The target is a phosphocarrier protein from Eubacteriales: MVREKVTIISKEGLHARPADTLIRLANQYASKIEIVCGEDKTINAKSILHVLGAGINCGAEVEVVCEGEDEQEASKRIVQAIKEGLDE

The starting binder is a 120-residue nanobody: QLQLVESGGGLVQPGGSLRLSCEASGFTSSRNWEGWYRQAPGKQRELVAYINDLGNADYADSVKGRFTISRDNAKNTVYLQMNSLRPEDTAIYYCAKYLFSRGRKNDEYWGKGTPVTVSS

Predicted complex (target, then binder):
Amino acid sequence: MVREKVTIISKEGLHARPADTLIRLANQYASKIEIVCGEDKTINAKSILHVLGAGINCGAEVEVVCEGEDEQEASKRIVQAIKEGLDE
Amino acid sequence: QLQLVESGGGLVQPGGSLRLSCEASGFTSSRNWEGWYRQAPGKQRELVAYINDLGNADYADSVKGRFTISRDNAKNTVYLQMNSLRPEDTAIYYCAKYLFSRGRKNDEYWGKGTPVTVSS
């Protein structure tokens, strides 16, 4: 299990285009990938419904949690994509 | 130019069914997804069904097993089949389309909404 804290910097947060970018990247990996935010809310990063429904805004600090055979690669890629603004 | 037009809303009794249609015009083929959102009076708009250009579909837990989203690419139309309707499903239903385009222009397009009322 790999856990990494990161701040959402996309101006629109995790919605529409950033959210779509996130779920497309997350679905490339076999690992379970979750976004943990605020009050211990855990979101499946592979589900657009969960990501959009979470209401995660710009400036939110979240934890990317990856668990599986490719967890190191998944964590590195997802965290880097978030730092780059998720193609916003 | 770019338009989404919803139809199929109306008044229906609990347990009934409706089929919503969202006809798109002026759009080009690209990476995209489409969704049905609903907004009840005094509530925030919520996504209830999603389908992307790869054909993957997803649903809110509150409608899973009762609603089915489908796409007819030849007609540029997305459908929402709503079965076993409940009073809690009463809302204005909006279709939305998100396009991946170059640049930072508005990538979201919305219809004007079609009202659905589930009541005796």
């Amino acid at each position: 299990m790999v856990r990494e804290k990161v701040t959402i910097i996309s101006k629109e947060g995790l919605h529409a285009r950033p959210a779509d970018t996130l779920i497309r990247l997350a679905n490339q990996y076999a690992s379970k990938i979750e976004i943990v935010c605020g009050e211990d809310k855990t979101i499946n990063a592979k589900s657009i419904l969960h990501v959009l429904g979470a209401g995660i805004n710009c400036g939110a600090e979240v934890e990317v949690v990856c668990e599986g055979e490719d967890e190191q690669e998944a964590s590195k890629r997802i965290v880097q994509a978030i730092k780059e603004g998720l193609d916003e | 130019q770019l338009q989404l037009v919803e139809s199929g809303g109306g008044l229906v009794q609990p347990g009934g069914s409706l089929r919503l249609s969202c006809e798109a015009s002026g759009f080009t083929s690209s990476r995209n997804w489409e969704g049905w959102y609903r907004q009840a009076p005094g509530k925030q708009r919520e996504l209830v069904a999603y389908i992307n250009d790869l054909g993957n579909a997803d649903y809110a837990d509150s409608v899973k097993g009762r609603f089915t989203i489908s796409r007819d690419n030849a007609k540029n139309t997305v459908y929402l089949q709503m079965n076993s309707l409940r009073p809690e499903d009463t809302a204005i239903y909006y279709c939305a389309k998100y396009l991946f385009s170059r640049g930072r222009k508005n990538d979201e397009y919305w219809g004007k909404g079609t009202p659905v009322t589930v009541s005796s």

The site on the target is mostly helical. A largely polar stretch holds Ala16, Arg17, Asp20, Thr21, Ile23, Arg24 and Asn27, with Asp87 nearby, and a greasier patch holds Ile48, Leu49 and Leu52 beside Ser47 and His50. Numbering is sequential along each chain and follows no antibody scheme.

All structures and binding effects here are computed predictions, not laboratory measurements. Each variant is compared with the parent sequence, meaning the best design so far.

## Positions 33 and 107

What happens when the binder takes Trp33 to Phe in CDR1 and Asp107 to Thr in CDR3? The pair is predicted to be damaging and is dropped. One edit shrinks an aromatic side chain and the other removes a charge, but neither design can be placed reliably on the target, so contacts offer no explanation.

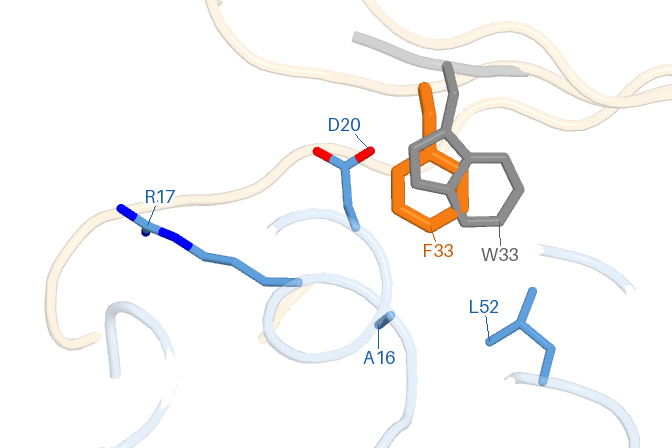
Trp33 to Phe, with the old side chain gray, the new one orange, and target Ala16, Arg17, Asp20 and Leu52 blue. Here and below, any dashes link polar atoms that lie close in one sampled model; the text follows the consensus of the predictions, so the two can differ.

## Position 106

How does Asn106 to Asp, adding a negative charge to CDR3, fare? It is predicted to be advantageous and enters the parent sequence. The binder now has a credible position on the target, with Asp106 forming a salt bridge to target Arg17. That charge pairing plausibly anchors the loop.

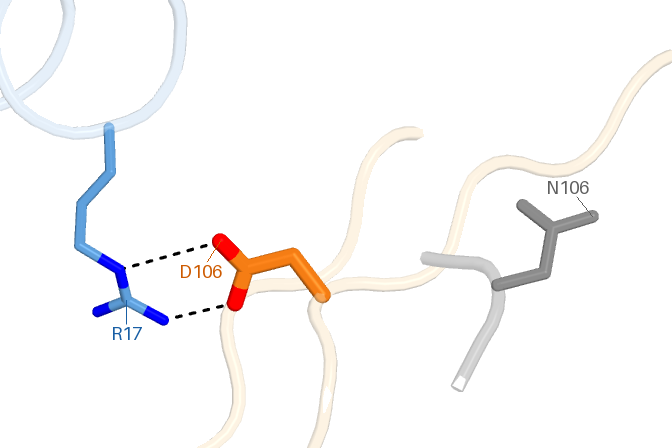
Asn106 to Asp beside target Arg17, with the old binder laid onto the new pose.

## Position 56

What does Asn56 to Leu do in CDR2? This edit is predicted to be strongly advantageous and is carried forward. Asn56 only grazes target Ile23, Arg24 and Asn27, whereas leucine rests against Asn27. Binder Leu54 loses its packing against target Arg24, but a side chain that is easier to bury than an amide may more than compensate.

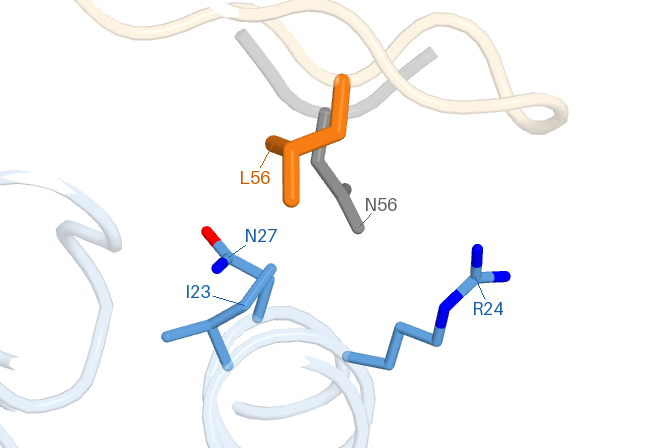
Asn56 to Leu near target Ile23, Arg24 and Asn27.

## Position 33

What about Trp33 to His, on its own? The change is predicted to be severely damaging. Tryptophan spans both parts of the site, lying against target Ala16, Asp20, Ile48 and Leu52. With histidine no dependable complex emerges, probably because a smaller, more polar ring cannot cover that surface.

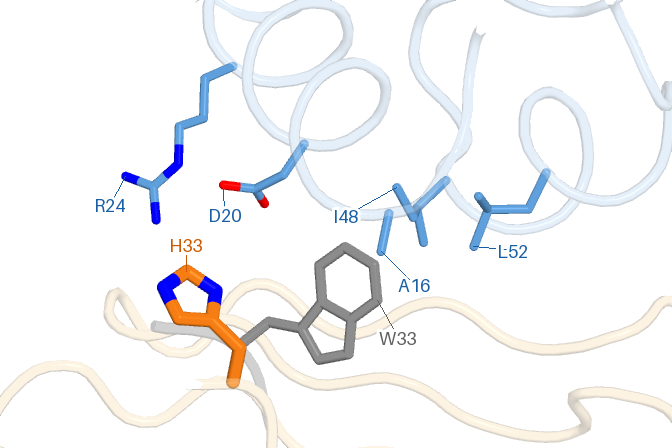
Trp33 to His among target Ala16, Asp20, Arg24, Ile48 and Leu52.

## Position 52

Does one extra methylene matter, as in Asn52 to Gln in CDR2? It is predicted to be highly damaging. Asn52 only brushes target Ile23 and Arg24, yet glutamine leaves the binder's placement uncertain. Such light contacts do not explain the loss; space or loop shape may be limiting.

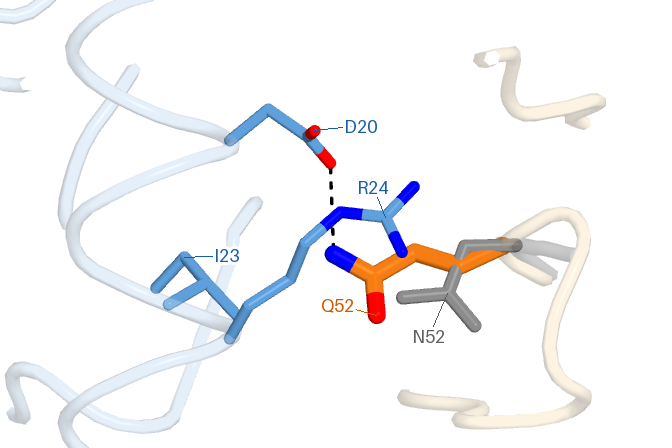
Asn52 to Gln near target Asp20, Ile23 and Arg24.

## Positions 31 and 33

How does CDR1 respond to Arg31 to Lys with Trp33 to Pro? Together they are predicted to be damaging. Arg31 forms salt bridges with target Asp20 and Asp87, hydrogen-bonds to target Thr21 and lies against target Arg24, while lysine holds no lasting contact. Proline trades tryptophan's broad packing for a glancing touch on target Asp20. Either edit could be responsible.

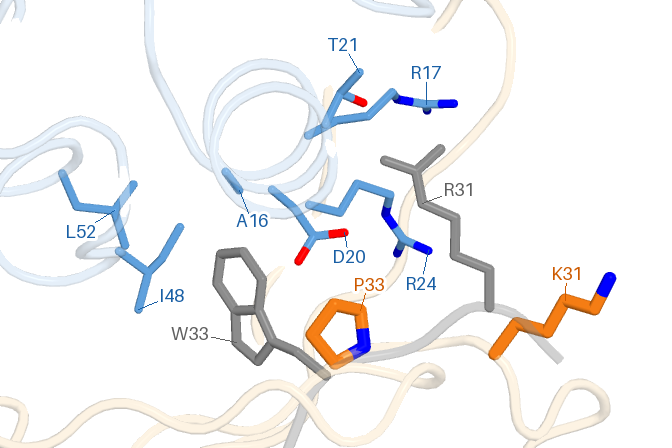
Arg31 to Lys and Trp33 to Pro, with target residues including Asp20, Thr21, Arg24 and Ile48.

## Position 58

What follows from Asp58 to Asn, which neutralizes a CDR2 charge? The variant is predicted to be severely damaging. Asp58 nestles against target Ser47, Ile48 and Leu49, hydrogen-bonding to the serine and to the backbone of the other two. Asparagine yields no convincing complex, likely because backbone NH groups are better served by a carboxylate's two acceptor oxygens.

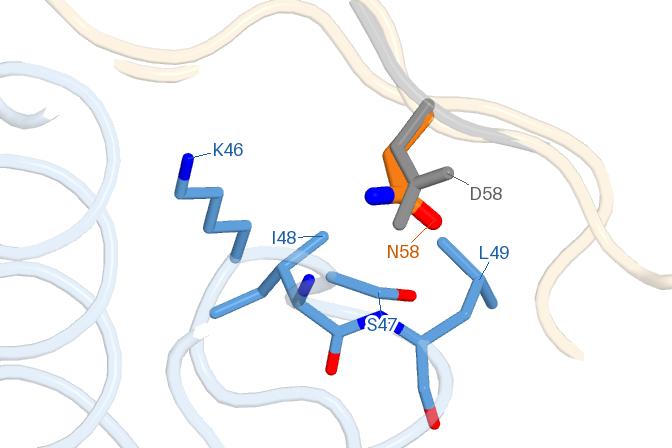
Asp58 to Asn, laid onto the earlier pose, by target Lys46, Ser47, Ile48 and Leu49.

## Positions 31 and 102

Where does Arg31 to Asp lead when joined by Arg102 to His in CDR3? The combination is predicted to be very damaging. Position 31 gives up its polar network, and binder Trp33 comes away from target Ile48. Neither residue at 102 steadily engages the target, so suspicion falls on position 31, though this pair cannot settle it.

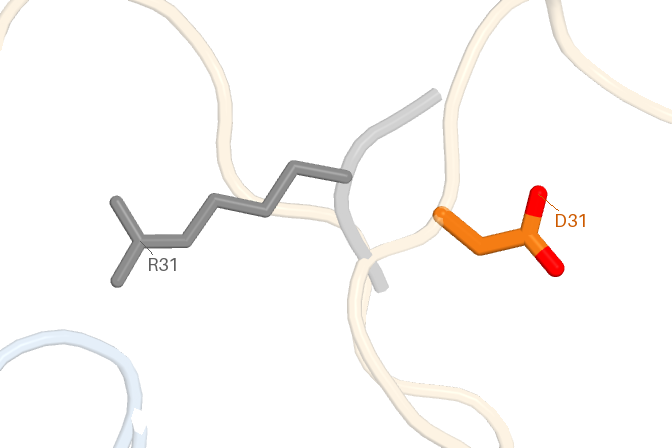
Arg31 to Asp, with the old binder laid onto the new pose and no target residue close enough to draw.

## Position 50

How does a larger ring, Tyr50 to Trp, suit CDR2? It is predicted to be damaging. Tyrosine hydrogen-bonds to target Asp20 and packs against target Ile23 and Ile48; tryptophan merely skims Ile48 and Leu49. Binder Arg31 and Trp33 gain hydrogen bonds, but Asp106 loses its salt bridge, and binder Asn32 and Ser101 lose backbone hydrogen bonds. The extra bulk may shift the whole interface.

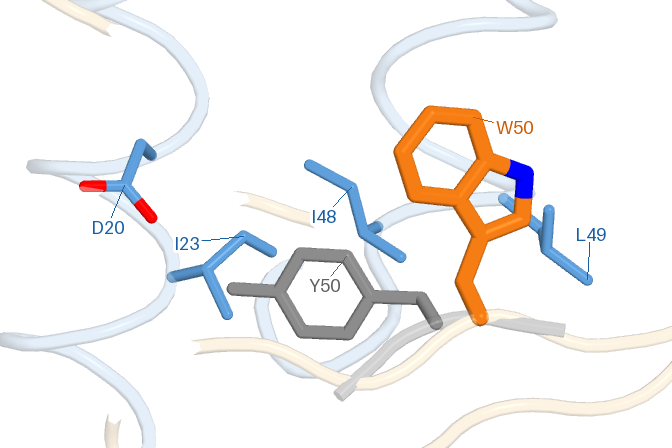
Tyr50 to Trp near target Asp20, Ile23, Ile48 and Leu49.

## Position 31

Given that binder Arg31 sits near the like charges of target Arg17 and Arg24, what does Arg31 to Gln do? The edit is predicted to be severely damaging. Glutamine finds no stable partner, and binder Trp33 parts from target Ile48 and Leu52. Arginine's salt bridges and other contacts apparently outweigh the repulsion.

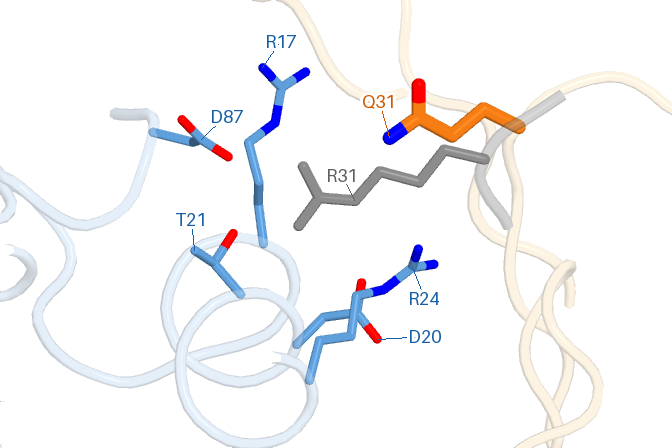
Arg31 to Gln among target Arg17, Asp20, Thr21, Arg24 and Asp87.

## Position 59

What comes of Tyr59 to Gly in CDR2? Removing this side chain is predicted to be damaging. Both residues make only faint contact with target Leu49, but neighboring binder Asp58 loses its hydrogen bond to the Leu49 backbone. Glycine's flexibility may loosen the strand that positions Asp58.

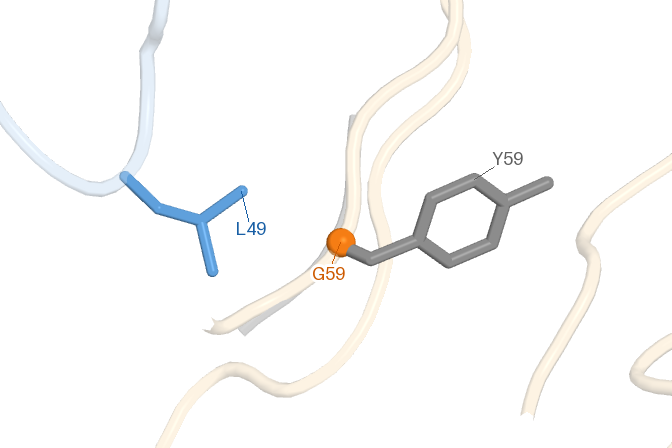
Tyr59 to Gly beside target Leu49.

## Positions 100 and 106

How do Phe100 to Ala and Asp106 to Leu act together in CDR3? They are predicted to be highly damaging. The ring lying against target Arg17 and Asp20 disappears along with the salt bridge to Arg17, and the binder has no settled placement. The pair does not reveal each edit's share.

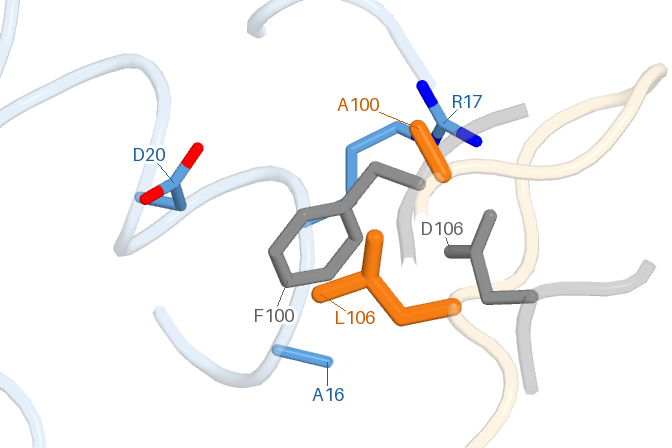
Phe100 to Ala and Asp106 to Leu, laid onto the earlier pose, by target Ala16, Arg17 and Asp20.

## Serine at position 53

What is the effect of Asp53 to Ser in CDR2? It is predicted to be severely damaging. Aspartate forms a salt bridge with target Arg24, which a neutral hydroxyl cannot reproduce. That may be why the variant lacks a reliable binding geometry.

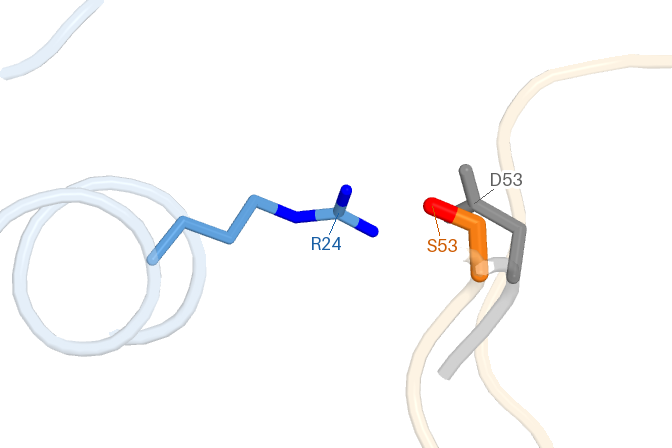
Asp53 to Ser, laid onto the earlier pose, beside target Arg24.

## Threonine at position 53

And Asp53 to Thr, with its additional methyl group? This too is predicted to be severely damaging. The bridge to target Arg24 is again forfeited and the placement is again uncertain, suggesting that charge is what counts here.

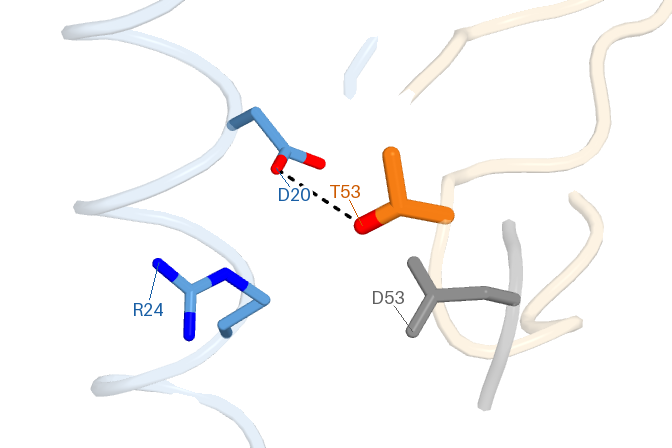
Asp53 to Thr near target Asp20 and Arg24.

## Positions 104 and 107

What if CDR3 takes Arg104 to Gly and Asp107 to Tyr? The pair is predicted to be advantageous, and both edits join the parent sequence. Contacts do not explain the gain: before and after, position 104 only grazes target Arg17 and position 107 has no lasting partner, while binder Tyr50 loses its hydrogen bond to target Asp20. Less positive charge near Arg17 or a freer loop might help, but neither edit can be credited alone.

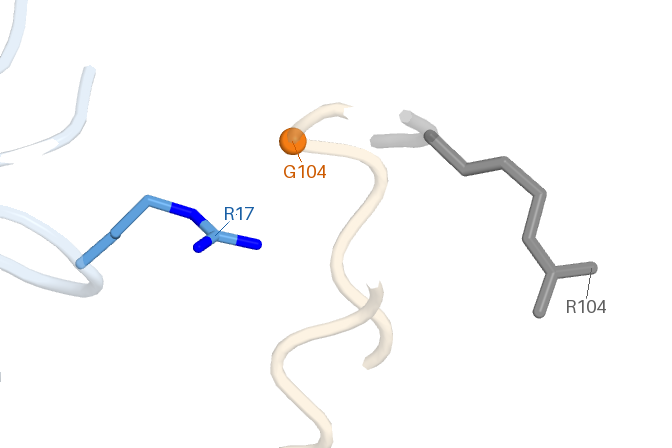
Arg104 to Gly near target Arg17, with the old binder laid onto the new pose.

## Leucine at position 106

How does Asp106 to Leu fare by itself? It is predicted to be very damaging. Leucine cannot pair with the charge of target Arg17, and no trustworthy complex appears even with binder Phe100 intact. Alongside the asparagine comparison, this points to the salt bridge as an anchor.

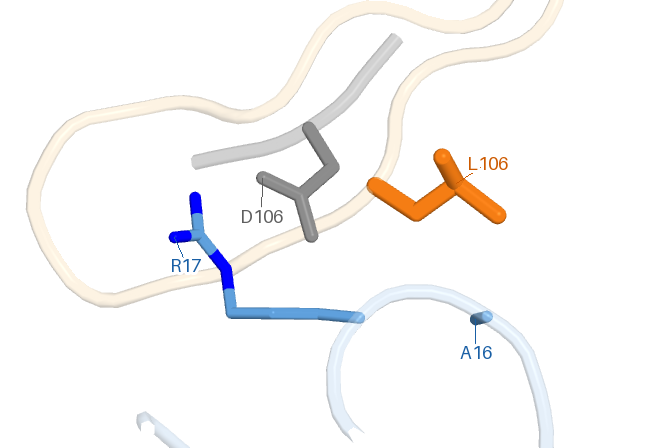
Asp106 to Leu, laid onto the earlier pose, by target Ala16 and Arg17.

## Isoleucine at position 56

Does moving a branch point, Leu56 to Ile, make a difference? The swap is predicted to be tolerated, with essentially no change, so the parent sequence keeps leucine. Both isomers rest against target Asn27, suggesting that nonpolar bulk matters more than exact shape.

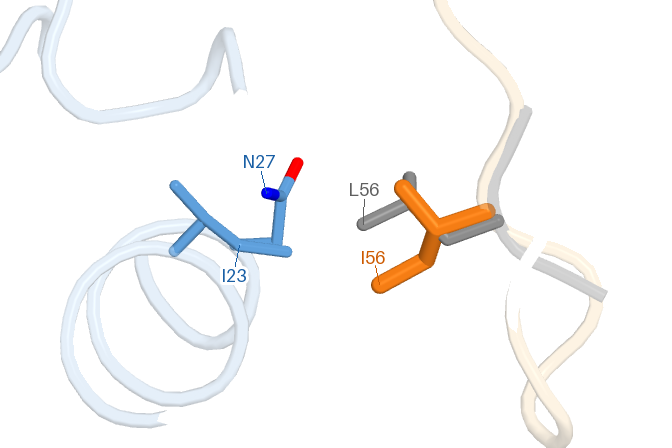
Leu56 to Ile near target Ile23 and Asn27.

## Aspartate at position 31

What does Arg31 to Asp do without a second edit? The charge reversal is predicted to be severely damaging. Arginine's network vanishes, and aspartate, plausibly repelled by target Asp20 and Asp87, keeps no steady contact. Binder Tyr50 regains its hydrogen bond and binder Asn52 meets target Arg24, without making up the loss.

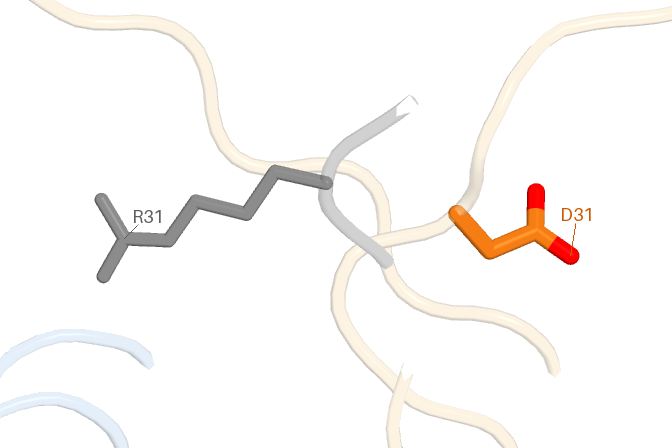
Arg31 to Asp, with the old binder laid onto the new pose and no target residue within drawing range.

## Position 100

What does adding a hydroxyl through Phe100 to Tyr bring? It is predicted to be tolerated, about level with the parent sequence, which stays as it is. The ring still lies against target Arg17 and Asp20, though no longer Ala16. Binder Tyr50 bonding to target Asp20 and binder Asn52 packing against target Arg24 may offset that.

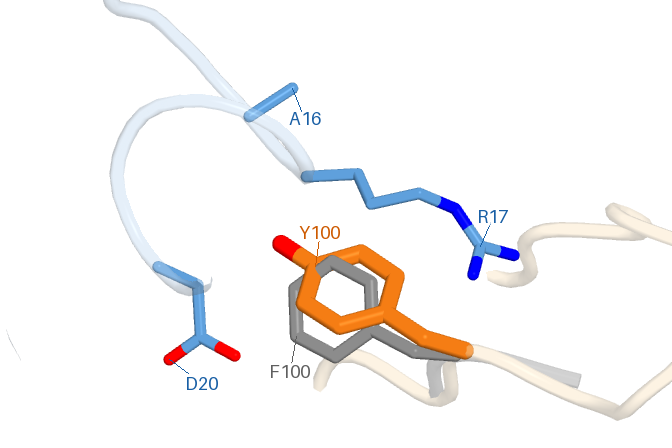
Phe100 to Tyr by target Ala16, Arg17 and Asp20.

## What the target favors

The best design carries Asn56 to Leu, Arg104 to Gly, Asn106 to Asp and Asp107 to Tyr: QLQLVESGGGLVQPGGSLRLSCEASGFTSSRNWEGWYRQAPGKQRELVAYINDLGLADYADSVKGRFTISRDNAKNTVYLQMNSLRPEDTAIYYCAKYLFSRGGKDYEYWGKGTPVTVSS

It is predicted to be far better than the start, with moderate confidence in the modelled interface.

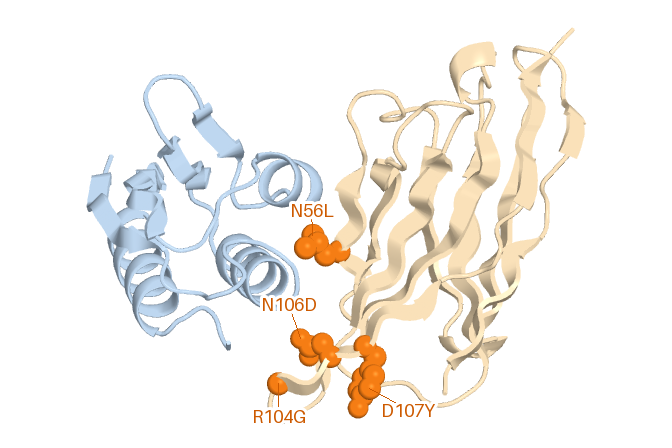
The final complex, with the target pale blue, the binder pale orange and side chains that differ from the start as orange spheres.

The predictions favor a binder that matches the target's charges one by one: Asp106 for target Arg17, Asp53 for target Arg24, and Arg31 for target Asp20 and Asp87. Backbone hydrogen bonds from binder Ser101 and Asn32 engage the same two arginines. Binder Asp58 supplies a carboxylate for target Ser47 and the adjoining backbone, probably supported by binder Tyr59.

For packing, they favor the large ring of Trp33 over target Ile48 and Leu52, Tyr50 against target Ile48, leucine or isoleucine at 56 against target Asn27, and phenylalanine or tyrosine at 100 against target Arg17 and Asp20. Framework Leu47 also meets target Leu49 but is untested, and binder Gly104 and Tyr107 are supported only as a pair.

In the binder, the predictions argue against neutralizing the three anchoring aspartates, replacing Arg31, shrinking Trp33, enlarging Tyr50 or Asn52, or placing glycine at 59.